Researcher: How does the starting antibody Fv sit on its target, a rosid protein containing a lactate/malate dehydrogenase N-terminal domain?

Target: MCSQEEETKSWKKLINIAVSGAAGMISNHLLFKLAAGEVFGPDQPIALKLLGSERSFQALEGVAMELEDSLFPLLREVSIGIDPYDVFQDVEWALLIGAKP

Starting design: VH: EVQLVESGGDLVKPGGSLKLSCAASGFTIDYYWMSWVRQTPDKRLEWVATISLRSTYIYYPDTVKGRFTISRDNAKNTLYLQMSSLKSEDTAMYYCTRLLEIGGGALLVIDYWGQGTSVTVSS VL: NIMMTQSPSSLAVSAGEKVTMNCKSSQSVLESKININLLAWYQQKPGQSPKLLIYWASTRYSGVPDRFTGSGSGTDFTLTISSVQTEDLAVYYCHQDFSATSSTFGGGTKLEIK

A model of the two together, with the target as the first chain:
């Protein structure tokens, strides 16, 4: 028996986060901060939904692959959303990059 | 100068068919979601159909689903509405509309309306 | 299906006066995950097609004069014209586009200049 209470740290409940404009260069920095736990905390698992348009789908796939290849422990899933009417389904938070025109 | 010019409106009998066209100039439609909105004689506005940039997503209200088909030909810079099984309540001015992607691709808004084409369904 | 109700159906004012018109939705049009109301205002002058004035309840579209102000949240929205000009004679429509199968317009408010 470990006599110190080795924290049986149960991860916090997974949160799903949508990030718009995810194919852009500035959004890459934010995405890596999210995955590293610098925004929601070092004990908060996240799933990322990368939002963009139909025309940027291949770029979004590239960003998703970079995030997955980095093997962040907090990042449990990466998905892509390209239908504005569907992008907020099954997410708890959304971050809009370039929200104002 | 952005323009949307609808054509093909006509007087038709109930049960008839009609194909509307919308020619775009001053921009290319392949960067925009497009839709049709109609204005009935009492001046109410009613959404009819929406199509995504590459036709992957297509949406209709129940009032026209199964009777109307929206399509686009990006090479010709043209939007279409094929209408069939027309009813008297389909009488309206039909507007072609352009939807701007905002919020980094997460949201849509109609930012431009065409001049309209008139459809009358009457015995 | 979200119903949009506008009031009054018509009004007449003198040039330079302040005008307020209202739009109510039967359900909230606030996308709470981004705190944005998916509500727009359109202006239709006589013999013309509608033009976008306001989106996201309160953001003026490019080129729209400062006298046009949108406000409200959730189910209750207001369009205000601070000093009406003669060229503001039009019907004003509110519009929600919350879901792919529900895009609805209010019945309109007709503004006349005395």
């Amino acid at each position: 028996m470990c006599s110190q209470e080795e924290e049986t740290k149960s991860w916090k409940k997974l949160i799903n986060i949508a990030v718009s404009g995810a194919a852009g260069m500035i959004s890459n920095h934010l995405l890596f901060k999210l995955a590293a736990g610098e925004v929601f905390g070092p004990d908060q698992p996240i799933a990322l939904k990368l939002l963009g348009s139909e025309r940027s789908f291949q770029a979004l796939e590239g960003v998703a692959m970079e995030l997955e290849d980095s093997l962040f422990p907090l990042l449990r899933e990466v998905s892509i959303g390209i239908d504005p009417y569907d992008v907020f389904q099954d997410v708890e938070w959304a971050l809009l990059i370039g929200a104002k025109p | 100068e952005v323009q949307l010019v609808e054509s093909g409106g006509d007087l038709v009998k109930p049960g008839g068919s009609l194909k509307l066209s919308c020619a775009a100039s001053g921009f290319t439609i392949d960067y925009y979601w497009m839709s049709w909105v109609r204005q009935t004689p009492d001046k109410r506005l009613e959404w009819v159909a929406t199509i995504s940039l590459r036709s992957t997503y297509i949406y209709y209200p129940d009032t026209v689903k199964g009777r109307f088909t929206i399509s686009r030909d990006n090479a010709k810079n043209t939007l279409y509405l094929q209408m069939s099984s027309l009813k008297s309540e389909d009488t309206a001015m039909y507007y072609c509309t352009r939807l701007l992607e905002i919020g980094g691709g997460a949201l849509l808004v109609i930012d431009y309306w065409g001049q309209g084409t008139s459809v009358t369904v009457s015995s | 299906n979200i119903m949009m109700t506008q009031s009054p159906s018509s009004l007449a004012v003198s040039a330079g006066e302040k005008v307020t018109m209202n739009c109510k939705s039967s359900q909230s049009v606030l996308e709470s995950k981004i705190n944005i109301n998916l509500l727009a205002w359109y202006q239709q002058k006589p013999g013309q097609s509608p033009k976008l004035l306001i989106y996201w309840a309160s953001t003026r579209y490019s080129g729209v004069p400062d006298r046009f102000t949108g406000s409200g949240s959730g189910t209750d929205f207001t369009l205000t014209i601070s000093s009406v000009q003669t060229e503001d004679l039009a019907v004003y429509y509110c519009h929600q586009d919350f879901s792919a199968t529900s895009s609805t317009f209010g019945g309109g408010t007709k503004l006349e200049i005395k």

Modeller: All structures and binding outcomes here come from computation, not experiment. Numbering is sequential along each chain, with HC for heavy and LC for light. HC CDR-H1 and CDR-H2 meet the target's helical E54 and R55, both chains surround its loop around Y85 and F88, and CDR-H3 reaches its S20 and G21.

Researcher: Do the mutations HC Y to D at position 31 and LC E to Q at position 31 reduce affinity?

Modeller: No, predicted affinity increases. HC D31 replaces packing on target R55 with a salt bridge, while LC Q31 still touches target F88. Charge pairing plausibly helps, though neither mutation is isolated. Both enter the parent sequence.

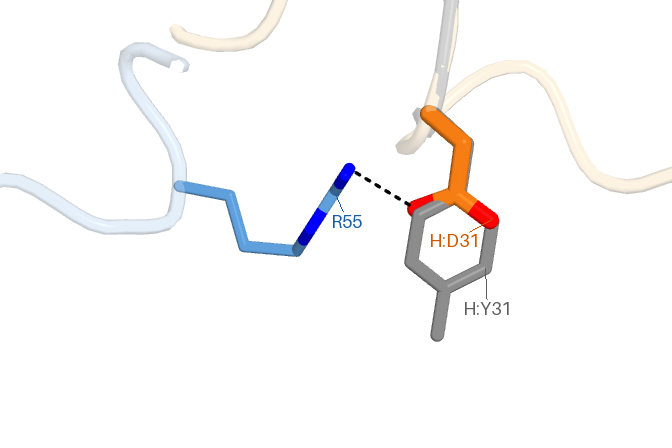
HC Y to D at position 31 beside target R55, with old side chains gray, new ones orange and target residues blue. The close-ups each come from a single predicted structure, whose polar contacts are dashed; some don't hold up in repeat predictions, and the text doesn't count them.

Researcher: Is binding better after HC S to N at position 52, R to I at 54 and Y to F at 57, or not?

Modeller: It's predicted to be worse. HC F57 keeps its contacts and HC N52 still hydrogen-bonds to target E54, but HC positions 53, 54 and 56 lose their bonds to that glutamate, a likely cost. The parent sequence stays.

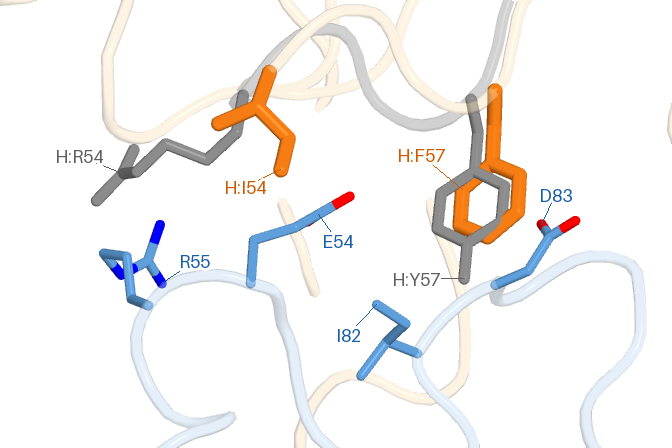
HC mutations at positions 54 (R to I) and 57 (Y to F), with target E54, R55, I82 and D83.

Researcher: Is HC G to F at position 103 an upgrade?

Modeller: Yes, a predicted upgrade, and it carries forward. CDR-H3 gives up backbone hydrogen bonds to target S20 and G21, but the new ring rests against target L96. Covering that hydrophobic side chain apparently outweighs the loss.

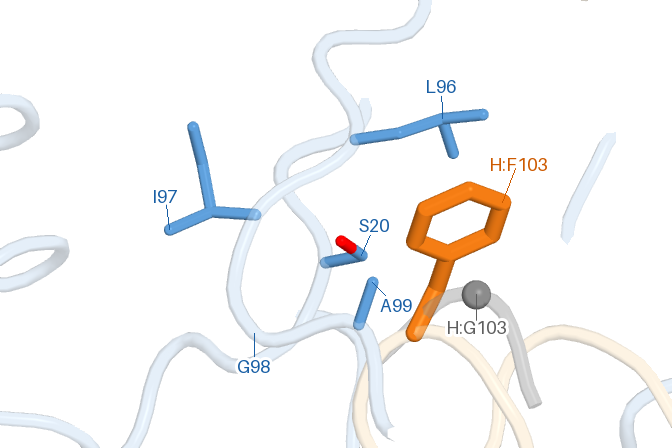
HC G to F at position 103, with target S20, L96 and G98.

Researcher: Do HC R to Y at position 54, L to E at 100 and I to M at 110 reduce affinity?

Modeller: No, they raise it in the prediction, and all are kept. HC R54 put a positive charge near target R55; tyrosine instead packs against that arginine and keeps the backbone bond to target E54. HC E101 gains a hydrogen bond to target S53. HC positions 100 and 110 make no lasting target contact. Relieved repulsion may help, but the credit cannot be divided.

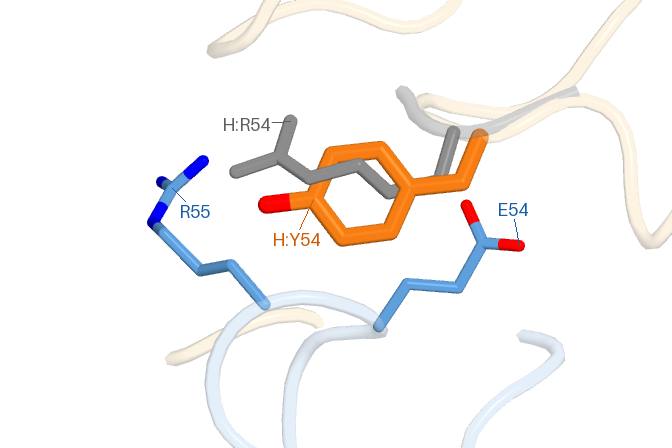
HC R to Y at position 54, with target E54 and R55.

Researcher: With LC I to Y at position 34, would you call the binder stronger or weaker?

Modeller: Much weaker, as modelled. This CDR-L1 isoleucine sits against target F88 and L96. Tyrosine keeps L96 but trades F88 for A94, suggesting a poorer fit.

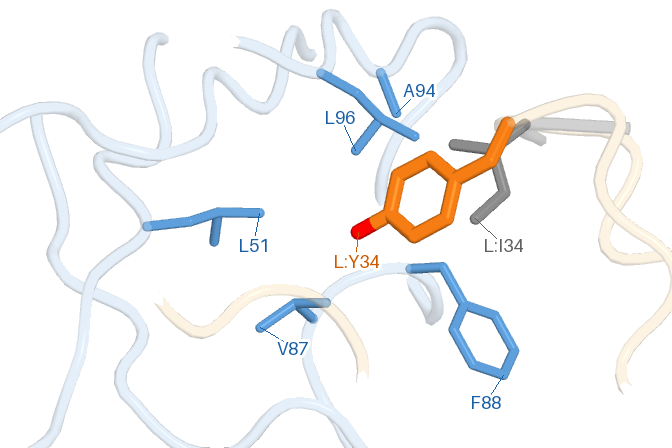
LC I to Y at position 34, with target F88, A94 and L96.

Researcher: Does HC Y to F at position 59 reduce affinity?

Modeller: No, predicted affinity seems steady. The ring loses its hydrogen bond and packing with target D83 but stays on Y85, so the hydroxyl looks dispensable. The parent sequence keeps tyrosine.

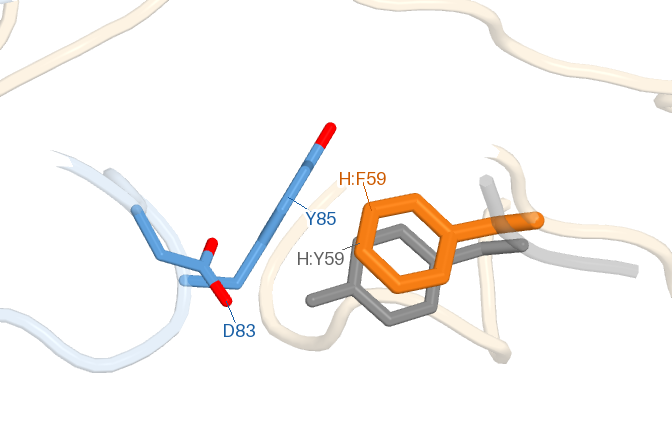
HC Y to F at position 59, with target D83 and Y85.

Researcher: Is binding better after HC Y to M at position 54 and LC D to A at position 97?

Modeller: No, computed binding is worse. Methionine preserves the contacts with target E54 and R55, whereas alanine in CDR-L3 loses the hydrogen bond to target Y85 and only grazes it. I suspect the alanine, though this round cannot separate them.

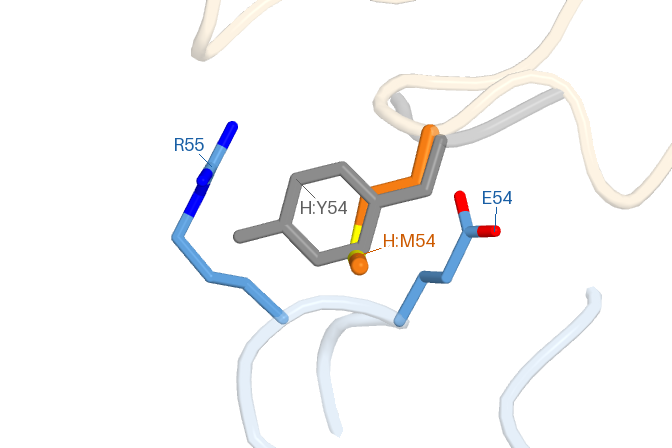
HC Y to M at position 54, with target E54 and R55.

Researcher: Are HC I to T at position 102, HC G to Y at 104 and LC K to R at 33 an upgrade?

Modeller: No, a large predicted downgrade. HC T102 lets go of target P101. HC Y104 reaches target S20, G21, G52 and K100 but loses glycine's backbone bond to S53. LC R33 bonds to the target backbone at V91 but no longer at F88. Any of these losses could matter.

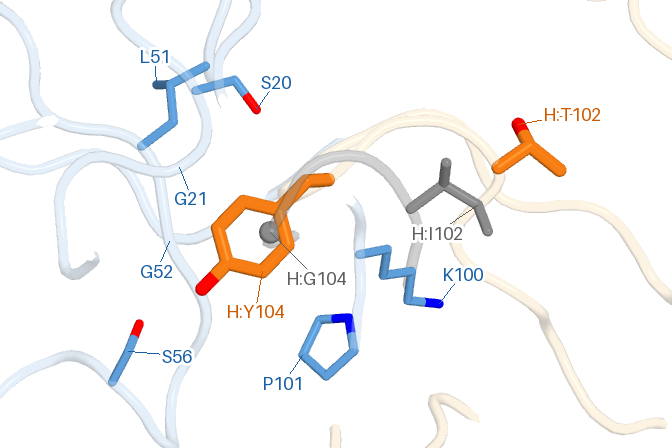
HC mutations at positions 102 (I to T) and 104 (G to Y), with target S20, G21, G52, K100 and P101.

Researcher: Does HC L to G at position 108 reduce affinity?

Modeller: Yes, it sharply reduces predicted affinity. Leucine lies against target P84 and Y85; glycine has no side chain to cover them, and HC W33 also leaves Y85. The leucine probably anchors this hydrophobic cluster.

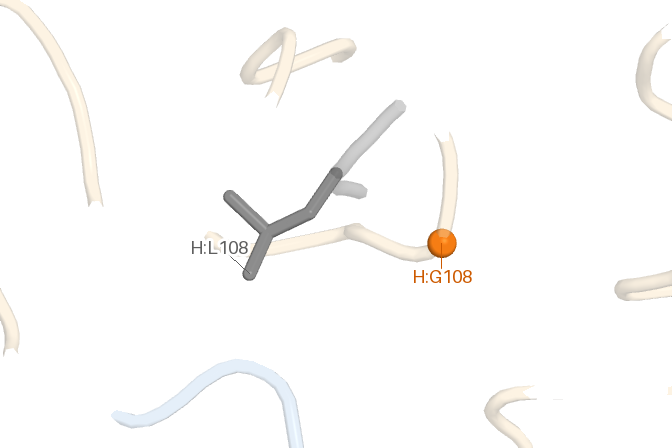
HC L to G at position 108, with the old binder overlaid on the new pose and no target residue near enough to draw.

Researcher: Would HC T to H at position 56 plus LC I to W at 34 give a stronger or weaker binder?

Modeller: Far weaker, by prediction. Histidine retains the hydrogen bonds to target E54. Tryptophan adds target L51, A94 and L95 to isoleucine's contacts, but LC K33 loses its bond to the target F88 backbone. Extra bulk may disturb the loop, though the mutations are not separated.

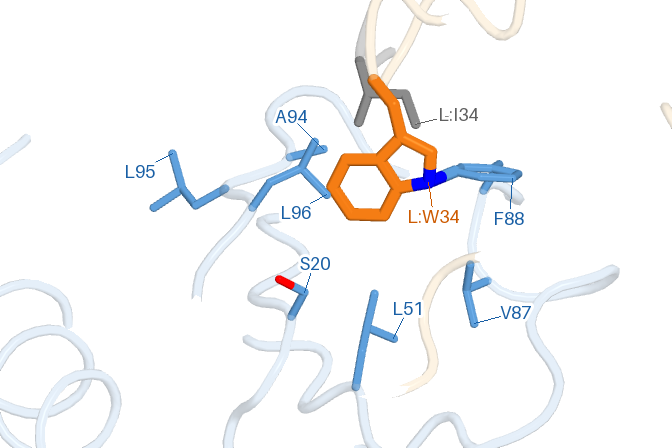
LC I to W at position 34, with target L51, F88, A94, L95 and L96.

Researcher: Do HC D to P at position 31, L to V at 53 and G to P at 105 reduce affinity?

Modeller: Yes, modelled affinity falls steeply. HC P31 and V53 touch target R55, but position 31's salt bridge is gone. HC P105 presses on target L51 and G52, which glycine hardly engaged, while neighbouring CDR-H3 residues lose target S53, K100 and P101. Lost charge pairing and a stiffened loop are both plausible causes.

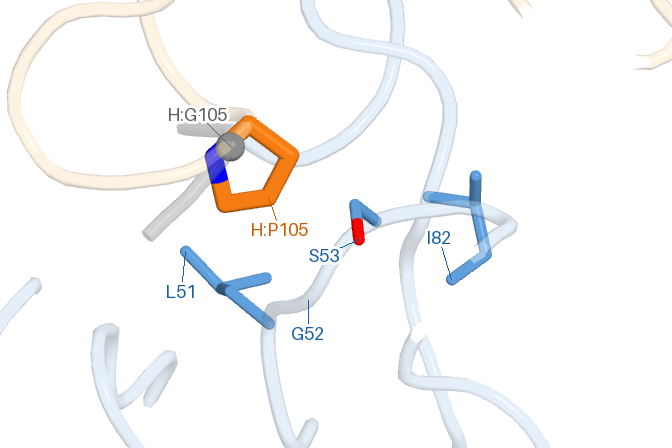
HC G to P at position 105, with target L51, G52 and S53.

Researcher: Is binding better after HC D to F at position 31, HC M to F at 110 and LC I to Q at 34?

Modeller: No, it's expected to be far worse. HC F31 swaps the salt bridge for packing on target R55, although HC D30 picks one up. HC F110 remains out of contact. LC Q34 leaves target L96 and bonds to the F88 and V91 backbone, while HC W33 and Y59 lose target Y85. Blame cannot be assigned to one mutation.

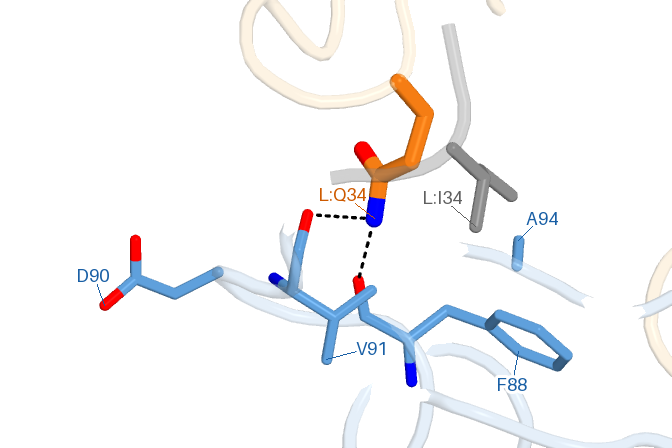
LC I to Q at position 34, with the old binder overlaid on the new pose and target F88, D90, V91 and A94.

Researcher: Is HC G to W at position 105 an upgrade?

Modeller: No, a major computed downgrade. Tryptophan reaches target S20, L51, G52, V87 and F88, but HC E101 loses target S53 and HC I102 loses P101. Proline here came with those same losses, so the loop may need glycine's small size or flexibility.

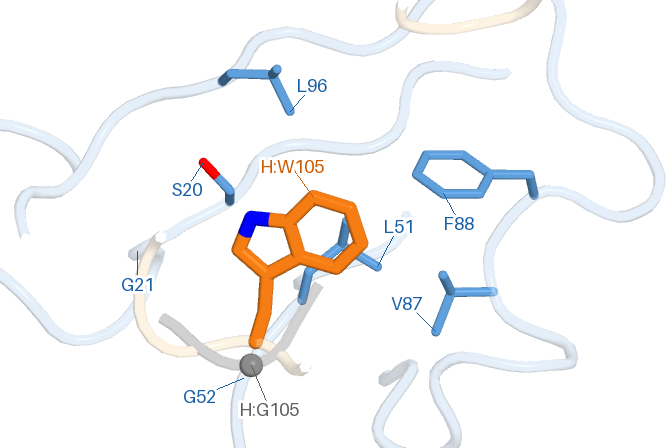
HC G to W at position 105, with target S20, L51, G52, V87 and F88.

Researcher: Does LC I to Q at position 34 alone reduce affinity?

Modeller: Yes, the predicted drop is large. Glutamine still touches target F88 and L96 and adds A94, but LC K33 loses its bond to the F88 backbone. A polar amide probably suits this greasy patch poorly. Since the aromatics also fared badly, isoleucine's compact shape may matter too.

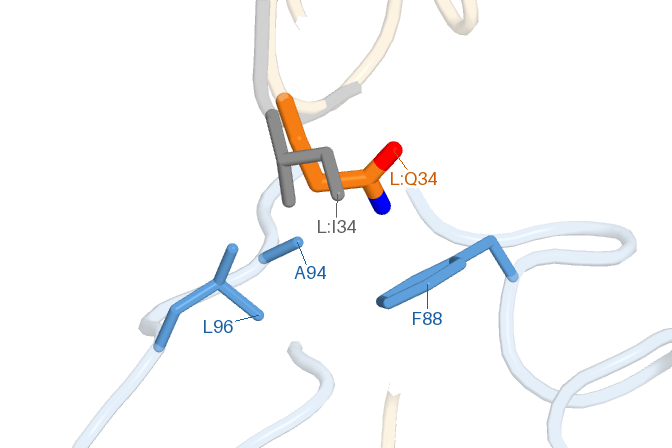
LC I to Q at position 34, with target F88, A94 and L96.

Researcher: With HC A to V at position 106 and LC Q to F at 31, is the binder stronger or weaker?

Modeller: Much weaker in the prediction, with no reliable placement on the target. HC A106 lightly brushed target residues including L51, F88 and L96, and LC Q31 touched F88. Crowding is conceivable, but there are no trustworthy new contacts to explain the result.

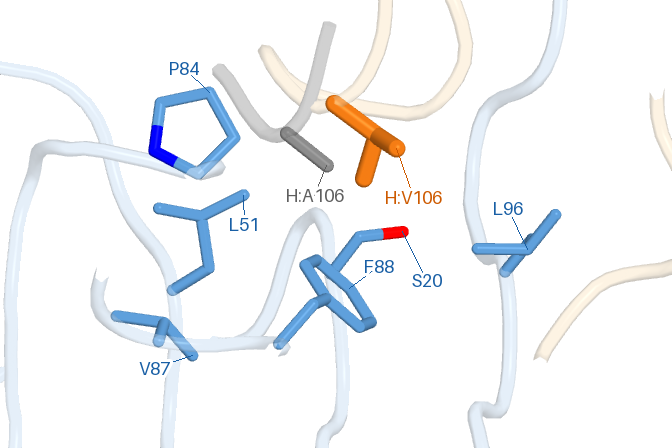
HC A to V at position 106, with target L51, P84, F88 and L96.

Researcher: Which design comes out best, and what does this target want?

Modeller: The parent sequence from round four, combining the mutations of rounds one, three and four. It has a confidently modelled interface and is predicted to bind far better than the start.

Final design: VH: EVQLVESGGDLVKPGGSLKLSCAASGFTIDDYWMSWVRQTPDKRLEWVATISLYSTYIYYPDTVKGRFTISRDNAKNTLYLQMSSLKSEDTAMYYCTRLEEIFGGALLVMDYWGQGTSVTVSS VL: NIMMTQSPSSLAVSAGEKVTMNCKSSQSVLQSKININLLAWYQQKPGQSPKLLIYWASTRYSGVPDRFTGSGSGTDFTLTISSVQTEDLAVYYCHQDFSATSSTFGGGTKLEIK

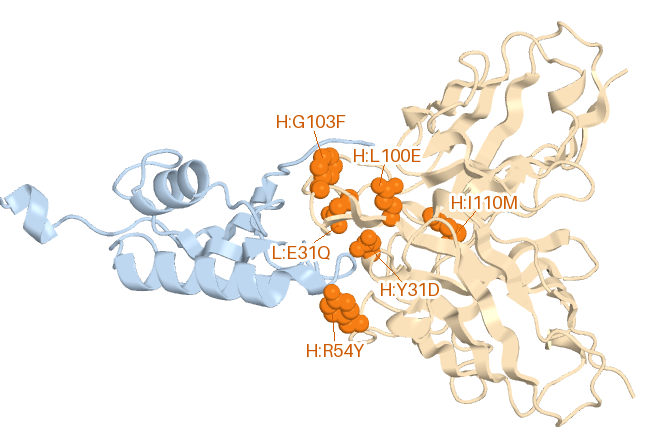
The final complex, with the target pale blue, the binder pale orange and side chains differing from the start as orange spheres.

Modeller: Around target E54 and R55, the predictions favor CDR-H2 hydrogen bonds, acidic HC D31 and E101, and neutral HC Y54, although the mutations there came in groups. Target P84 and Y85 want hydrophobic cover from HC L108 and W33, probably with LC D97's hydrogen bond; the HC Y59 hydroxyl seems optional. Target L96 suits aromatic HC F103, and the F88 and L96 patch suits compact, hydrophobic LC I34, with LC K33 bonding to the nearby backbone.

The predictions argue against stripping the side chain from HC 108, placing aromatic or polar residues at LC 34, and adding bulk at HC G105. Less certainly, they favor keeping HC G104 and A106 small. Touching more target residues is no gain in these models when established contacts are displaced.